# Designing an antibody against beta-L-arabinobiosidase

The target is beta-L-arabinobiosidase (hypBA2) from Bifidobacterium longum subsp. longum.

Target sequence used: TNVDSASKSTTNVAKDADVTGTTYAEKDTNYPAKNAVDGKTVMESFWGTKGSENKTDTLNIKFKDGKQKIDDIRLYFYQSSSSQTISGYAEPANYKLEYQKDDGTWAPIADQVRTPNYAGANYNRIQFTPVETTTIRVTFTPQAGMAVGVKEIEAYNT

Starting antibody Fv, numbered sequentially along each chain: VH: QVQLVQSGAEVKKPGASVKVSCKAFGYTFTIYILHWVRQAPGQGLEWVGWIHPNSGNTNYAQKFQGRVTMTRDTSISTAYMELSRLRSDDTAVYYCARIWNAHEAFDIWGQGTMVTVSS VL: DIQMTQSPSSVSASVGDRVTIACRASESISSHLNWYQQRPGKAPQLLIYAASLLQSGVPSRFSGSGSGTDFTLTINSLQPEDFATYYCQQSWTDPYTFGGGTKLEIK

The two are predicted to dock like this:
């Protein structure tokens, strides 16, 4: 389908998204889910799953401006250092990207090219066949004995 | 051209060990996790475990914990699976398979290595 | 562990027939289900990923559907090369588990 190239944007449509529906979002008042969409990729602003008893946790991102066309997602993970920072965080073992269809059901985002292929320690870029959706979600499987911290998720139409 | 090539068939007695190799061609070995899956004659597919080729980290199905060891040599793009204390019900074709991380699908399989355990 | 139940375990069919194979997960796996074809004496080959997406090079007579716990593989207008064993595999969580397989035999 020939989509008008004028719809391409450098705007991060996930910024300030509604994160309602995120699992484990409210238990850690220091690292709430909104930190993943606040536009900051700094160490102090992340959504953290430390203490979660869930086998996986899901970050839900409902775009502020409604339905968007996207083809590029960027994920930034928090990882603990040996210096006096918060302990127990590392990049997930894997993550699953899904979008919400018009009928409310979820589908995996198709044809993903990940850079890096497995979850990278900090920055991850995911390019894919464009989707039009109001909502994406990302489900994280943590490494054994670790929690997942998401500094930011961004979504673009590139 | 992307392919996984495994070592040849093995015949073993109960109590012995076997080590199967899996050499990768046509892609960067260290960026894909390798899995091992086995299939007893006339039976279905059974997951054995995986190895992360860059770090050497492994994860084994509970059934095989304590009897399987997975290793790799990144300099020759080769993964290995060693199964010890063999029993007759370990008779199977053992496959290595590459996982497409985004969809967690096994997109490239080795040709399989038949391991026969008989007294 | 997520248990995957396939049915039927075997089916006899003729060239040109439509065949449907079912796969059920013991808990929701969303759409994270893959299908494989295994011809006799060969390694499995990926057919379908993400429940419904065809792997490159797979003929359009293959299709997949379903979400949650119930999934189907459909083969329209069977060809001689389609007589094989088919496996589903959940890709939701470790350990990745397979269905018991469905053997498709020529009638």
């Amino acid at each position: 389908t020939n989509v008008d190239s004028a719809s391409k944007s450098t705007t991060n449509v996930a910024k300030d998204a509604d994160v309602t529906g995120t699992t484990y979002a409210e238990k850690d008042t220091n690292y709430p889910a909104k930190n993943a969409v606040d536009g900051k990729t700094v160490m102090e602003s992340f959504w953290g799953t430390k203490g979660s008893e869930n086998k996986t946790d899901t970050l839900n991102i409902k775009f502020k401006d409604g339905k968007q066309k996207i083809d590029d997602i960027r994920l930034y993970f928090y990882q603990s250092s040996s210096s006096q920072t918060i302990s127990g965080y590392a990049e997930p073992a894997n993550y699953k990207l899904e979008y919400q269809k018009d009928d409310g059901t979820w589908a995996p985002i198709a044809d993903q090219v990940r850079t890096p292929n497995y979850a990278g320690a900090n920055y991850n870029r995911i390019q894919f066949t464009p989707v039009e959706t109001t909502t994406i979600r990302v489900t994280f499987t943590p490494q054994a004995g670790m929690a997942v911290g998401v500094k930011e998720i961004e979504a673009y139409n590139t | 051209q992307v392919q996984l090539v495994q070592s040849g068939a093995e015949v073993k007695k109960p109590g012995a060990s076997v080590k199967v190799s899996c050499k990768a061609f046509g892609y960067t070995f260290t960026i894909y996790i390798l899995h091992w899956v086995r299939q007893a004659p006339g039976q279905g597919l059974e997951w054995v475990g995986w190895i992360h080729p860059n770090s050497g980290n492994t994860n084994y199905a509970q059934k095989f914990q304590g009897r399987v060891t997975m290793t790799r040599d990144t300099s020759i793009s080769t993964a290995y699976m060693e199964l010890s204390r063999l029993r007759s019900d370990d008779t199977a074709v053992y496959y290595c398979a590459r996982i497409w991380n985004a969809h967690e699908a096994f997109d490239i399989w080795g040709q399989g290595t038949m391991v026969t355990v008989s007294s | 562990d997520i248990q995957m139940t396939q049915s039927p375990s075997s089916v006899s069919a003729s060239v040109g027939d439509r065949v449907t194979i079912a796969c059920r997960a013991s808990e929701s796996i969303s759409s994270h289900l893959n299908w494989y074809q295994q011809r006799p004496g060969k390694a499995p080959q990926l057919l379908i990923y993400a429940a419904s997406l065809l792997q490159s090079g797979v003929p359009s007579r293959f299709s997949g559907s379903g979400s949650g716990t119930d999934f189907t593989l459909t083969i329209n207008s069977l060809q001689p090369e389609d007589f094989a064993t088919y496996y589903c595999q959940q890709s939701w969580t470790d350990p990745y588990t397979f269905g018991g397989g469905t053997k498709l035999e020529i009638k």

Every structure and binding outcome here is a computed prediction, and none has been measured.

## Light L53R

Light L53, in CDR-L2, rests against target A110. Replacing it with arginine gives a predicted gain in binding over the starting design.

Arginine keeps the A110 contact and adds a salt bridge to target D111, though heavy N54 loses a hydrogen bond to target Y118. A long hydrocarbon stem with a positive tip probably suits a loop where alanine sits beside aspartate. This variant becomes the running best.

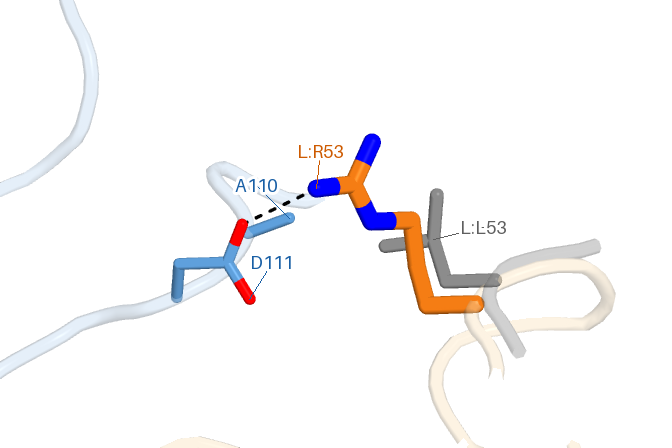
Light L53R beside target A110 and D111, with the old side chain in gray, the new one in orange and target residues in blue. Each close-up shows one of several predicted models, with close polar atoms joined by dashes; a bond that most other predictions lack is treated as absent in the text.

## Light S91L

Light S91, in CDR-L3, hydrogen-bonds through its backbone to target K96. After replacement with leucine, predicted binding deteriorates sharply.

The antibody no longer settles into a reliable pose. Leucine could in principle make the same backbone bond, so the likely trouble is its bulk or the missing hydroxyl disturbing the loop. Serine stays.

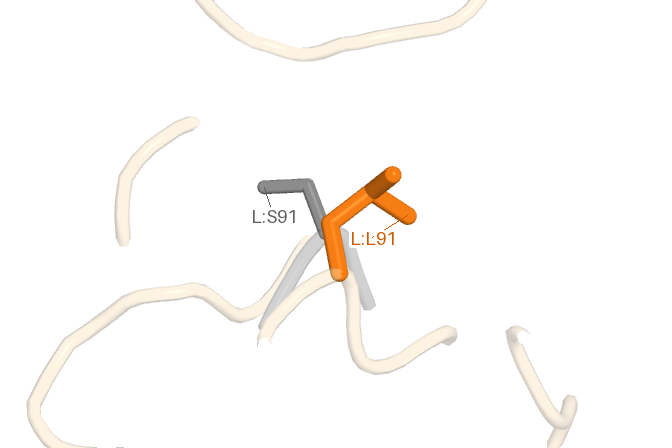
Light S91L, with no target residue near enough to be drawn.

## Heavy I31G + heavy Y32Q

Both CDR-H1 residues meet target N117, I31 through a backbone hydrogen bond and Y32 by packing. Introducing glycine and glutamine is a setback for predicted binding.

Both contacts survive and others appear nearby, but CDR-H3 loosens: heavy N101 loses its backbone bond to target N94 and its packing against N117, while heavy A102 leaves target R114. A more flexible CDR-H1 may support its neighbor less well, though neither replacement can be blamed alone. The pair is dropped.

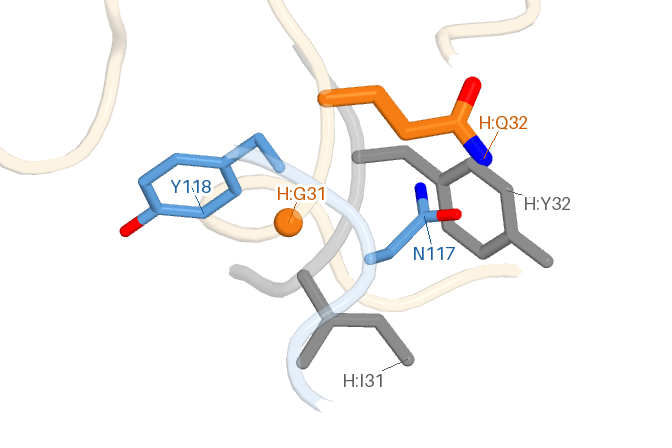
Heavy I31G + heavy Y32Q beside target N117 and Y118.

## Heavy I31V + light W92S

Heavy I31 makes its backbone bond to target N117, while light W92, in CDR-L3, lies against target K96 and bonds to it through the backbone. With valine and serine in place, the target is predicted to be engaged less well than by the running best.

The backbone bonds persist, but the packing against K96 goes, as do light-chain hydrogen bonds to target E98 and K55. New heavy-chain contacts do not compensate. Losing the broad tryptophan ring is the likelier cause, although the pair does not isolate it. Neither replacement is kept.

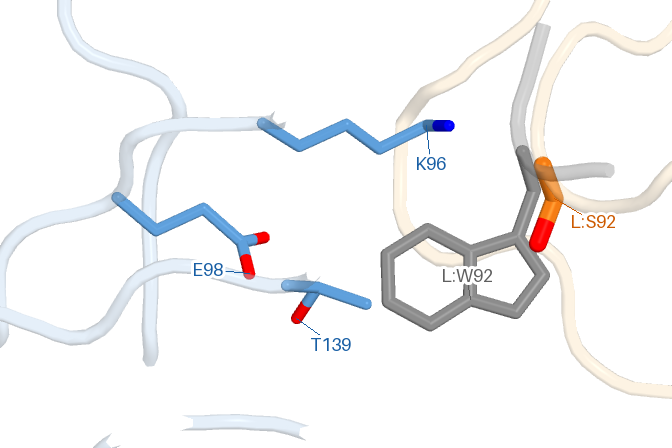
Light W92S beside target K96, E98 and T139.

## Light S30A + light H32D

In CDR-L1, S30 and H32 both hydrogen-bond to target E98, and H32 also touches target K96 and P108. Edited to alanine and aspartate, the binder is expected to bind far less strongly.

No dependable pose emerges. Alanine cannot make serine's side-chain bond, and aspartate brings a negative charge near E98, so lost bonding plus repulsion is a plausible explanation. The running best stands.

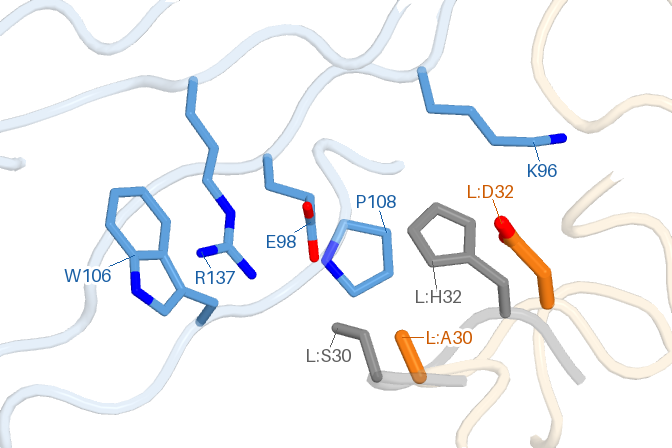
Light S30A + light H32D near target K96, E98, W106, P108 and R137.

## Heavy I31S + heavy H103Y

Heavy I31 has its backbone bond to target N117, while heavy H103, in CDR-H3, only grazes the target loop from I109 to Q112. The variant with serine and tyrosine shows a predicted gain over the running best.

Y103 hydrogen-bonds to the backbone of target I109, D111 and Q112 and packs against A110 and Q112. S31 makes little contact, and heavy N57 loses a bond to target Q143. The gain therefore probably comes from tyrosine's longer reach to the loop's backbone, though it is not tested alone. Both replacements carry forward.

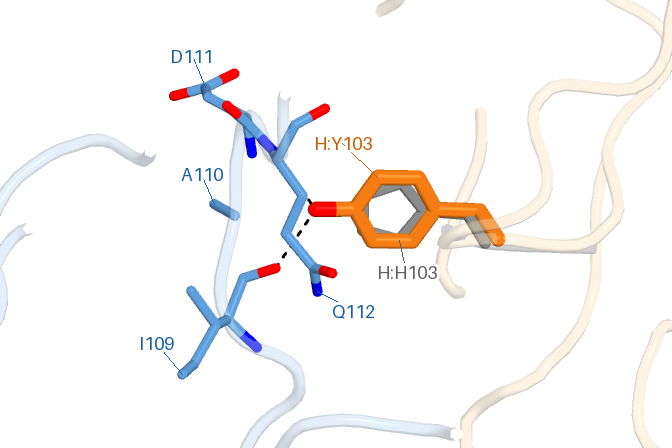
Heavy H103Y beside target I109, A110, D111 and Q112.

## Heavy Y103I + light H32D

Heavy Y103 holds the backbone of that target loop, and light H32 now leans on target K96. After the change to isoleucine and aspartate, predicted binding falls steeply.

The modelled complex is too uncertain to read contacts from. Isoleucine has no hydroxyl to offer the loop, and aspartate again sits near target E98. Both variants containing light H32D fare badly, which makes it suspect, but each has a second replacement that could be responsible. Both changes are discarded.

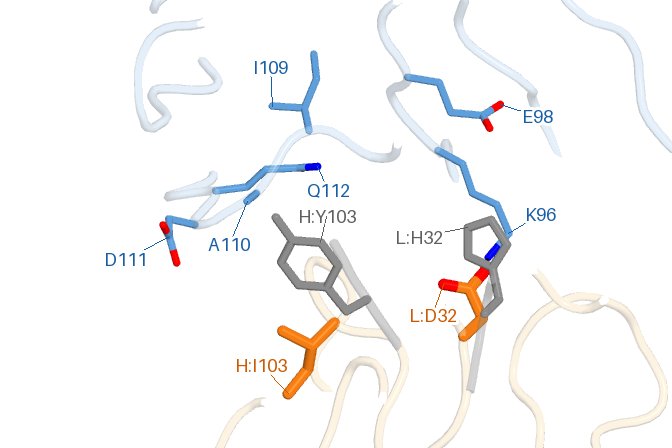
Heavy Y103I + light H32D with target K96, E98 and I109 through Q112.

## Heavy N101T + light T93D

Heavy N101, in CDR-H3, hydrogen-bonds to target N94 and N117 and packs against N117 and Y118. Light T93, in CDR-L3, just brushes target K55. Introducing threonine and aspartate is a neutral change for predicted binding.

T101 keeps similar contacts and D93 forms a salt bridge with K55, while some heavy-chain packing against target N94, A110 and Y118 disappears. The changes may cancel, or the salt bridge may be worth little if exposed to water. The running best is unchanged.

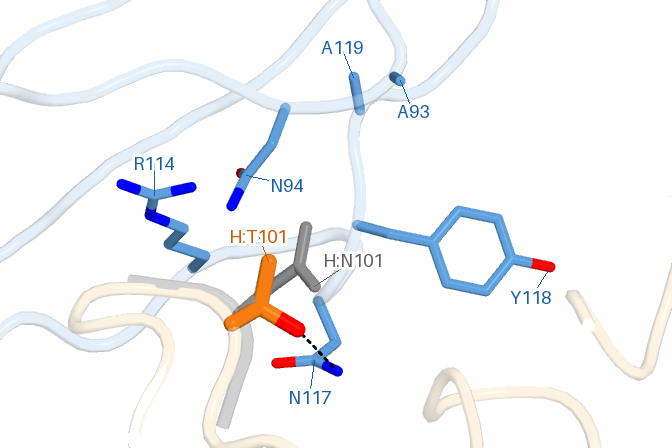
Heavy N101T among target A93, N94, R114, N117 and Y118.

## Heavy N101H + light H32Y

Heavy N101 contacts target N94, N117 and Y118, while light H32 packs only against target K96. With histidine and tyrosine in place, the target is predicted to be engaged better than by the running best.

Light Y32 spreads across target K96, E98 and P108 and hydrogen-bonds to the backbone of L97, and light W92 picks up target T139. Heavy H101 keeps its packing but gives up the hydrogen bonds, and heavy E104 loses its polar links to target N94 and K96. Broader aromatic coverage of the strands may outweigh those losses. The pair joins the running best.

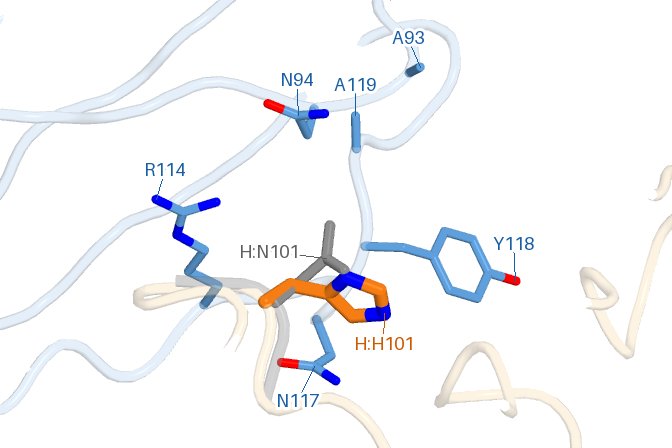
Heavy N101H among target A93, N94, R114, N117 and Y118.

## Light W92D + light D94V

In CDR-L3, W92 covers target K96 and T139 and makes a backbone bond to K96, while D94 hardly reaches target K55. Given aspartate and valine, the binder is expected to bind much less strongly.

D92 scarcely meets K96, and V94 finds no steady partner, although CDR-H3 regains polar contacts with target N94 and K96. As in the variant with light W92S, removing the ring accompanies a loss, suggesting that this lysine is better served here by packing than by an opposite charge. Neither replacement stays.

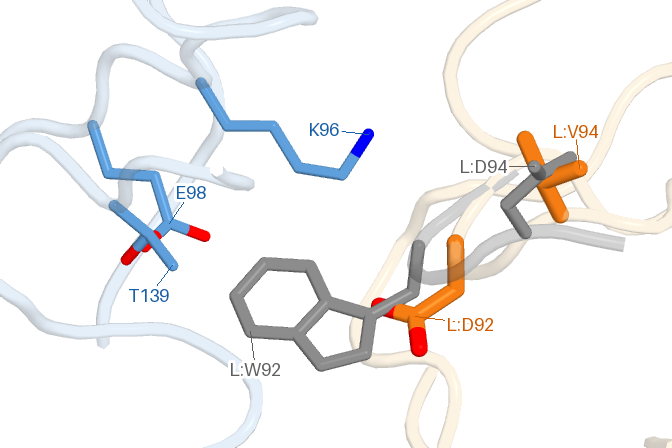
Light W92D + light D94V with target K96, E98 and T139.

## Heavy I33F + light D94Y

Heavy I33, in CDR-H1, has no stable target contact, and light D94 only skims target K55. With phenylalanine and tyrosine, the computed result is a gain in binding over the running best.

F33 packs against target A93 and Y118. Light Y94 lies on target A93 and T141, hydrogen-bonds to target N94 and makes a backbone bond to K55, which also gains a salt bridge from light D1. Both rings seem to fill unused space around A93, and their shares cannot be separated. Both are kept.

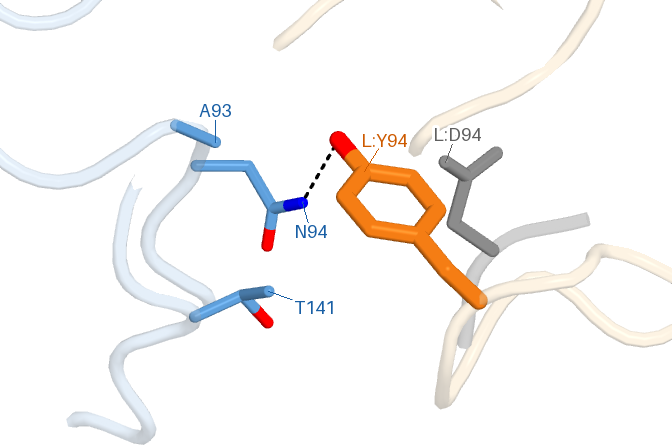
Light D94Y beside target A93, N94 and T141.

## Heavy H101L + light A50Y

Heavy H101 sits against target N117 and Y118, and light A50, in CDR-L2, against target P108. After replacement with leucine and tyrosine, modelled binding weakens.

L101 trades N117 for target N94, and Y50 still touches P108. Some heavy-chain contacts appear, but light Y32 loses P108, heavy Y103 its bond to target I109, and heavy T30 its bond to target Y118. A large ring at light 50 may crowd its neighbors, though leucine could also contribute. The variant is set aside.

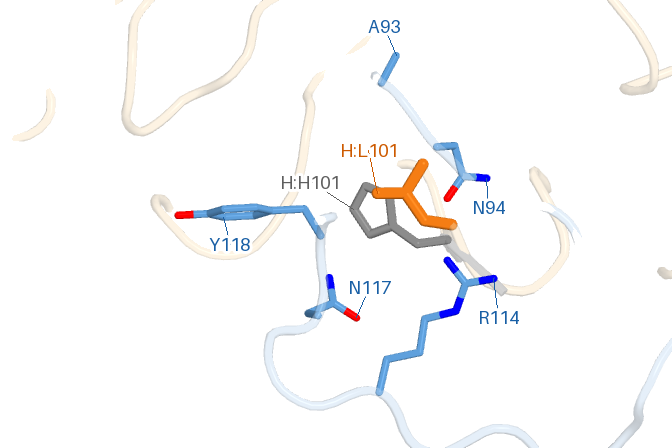
Heavy H101L among target A93, N94, R114, N117 and Y118.

## Heavy T30M + heavy F33M

In CDR-H1, T30 makes a backbone bond to target Y118, and F33 touches target A93 and Y118. Methionine at both positions is predicted to be about neutral for binding.

Both methionines make only glancing contact, and the salt bridge from light D1 to target K55 disappears. The contacts do not explain why this costs so little. The running best remains.

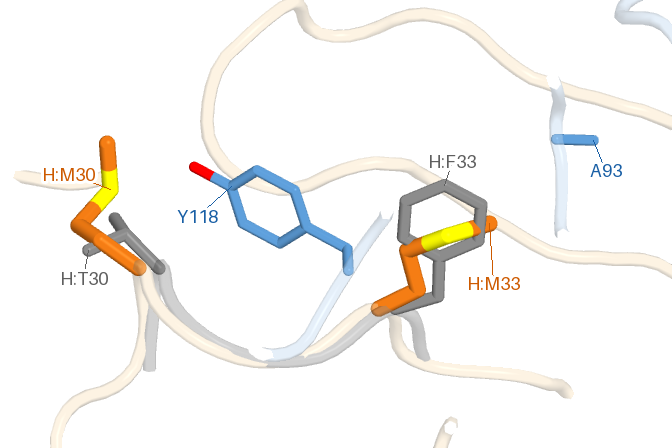
Heavy T30M + heavy F33M beside target A93 and Y118.

## Light S31Y + light Y94M

Light S31, in CDR-L1, touches target P108, while light Y94 engages target K55, A93, N94 and T141. With tyrosine and methionine respectively, the binder is expected to bind slightly less strongly.

Y31 adds target A107, but M94 keeps only the backbone bond to K55. Other light-chain contacts with target K55, E98 and T139 fade, while CDR-H3 regains polar links to target N94 and K96, which may cushion the loss. Neither replacement is adopted.

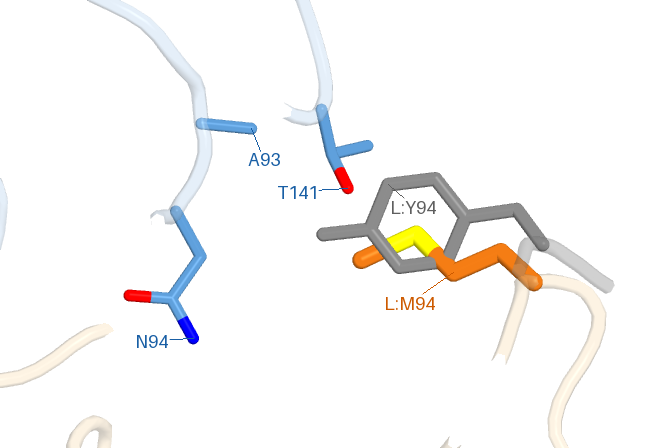
Light Y94M beside target A93, N94 and T141.

## The overall best design

The best design carries heavy I31S + I33F + N101H + H103Y and light H32Y + L53R + D94Y. It is predicted to bind far better than the starting design, with a confidently modelled interface.

Its sequence: VH: QVQLVQSGAEVKKPGASVKVSCKAFGYTFTSYFLHWVRQAPGQGLEWVGWIHPNSGNTNYAQKFQGRVTMTRDTSISTAYMELSRLRSDDTAVYYCARIWHAYEAFDIWGQGTMVTVSS VL: DIQMTQSPSSVSASVGDRVTIACRASESISSYLNWYQQRPGKAPQLLIYAASRLQSGVPSRFSGSGSGTDFTLTINSLQPEDFATYYCQQSWTYPYTFGGGTKLEIK

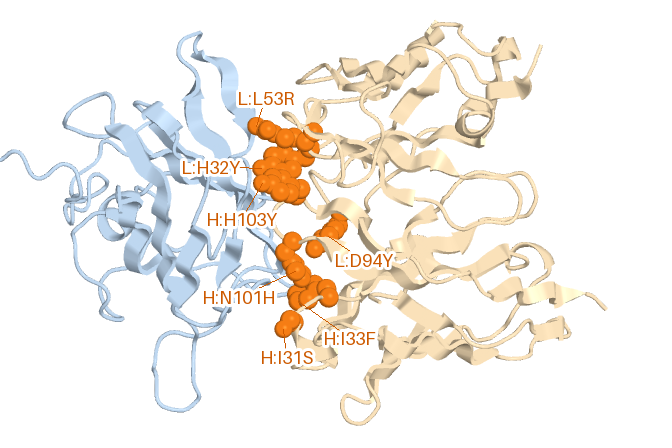
The whole final complex, with the target in pale blue, the binder in pale orange and side chains that differ from the start as orange spheres.

## What this target wants from a binder

The predictions favor aromatic side chains that combine packing with hydrogen bonds. On the target's strands, light Y32 and W92 flank target K96, while light Y94 covers target A93, N94 and T141. On the target loop from I109 to Q112, heavy Y103 bonds to the backbone, and arginine is favored at light 53, near target D111, although its salt bridge does not persist in the final model. That arginine is the only gain tested alone, so the other preferences are inferred from pairs.

Around target N117 and Y118, heavy Y32, F33, H52 and H101 supply the packing. This area looks partly forgiving, since variants with methionine at heavy 30 and 33, or threonine at heavy 101, hold level.

The predictions disfavor leucine in place of the small light S91, and small polar residues in place of light W92. They also caution against aspartate at light 32 near target E98, a large ring at light 50, and removing the tyrosines at heavy 32 and 103. An added salt bridge does not guarantee a gain, and the favored designs are mostly those that bring rings to positions with little contact while keeping the rings already engaged.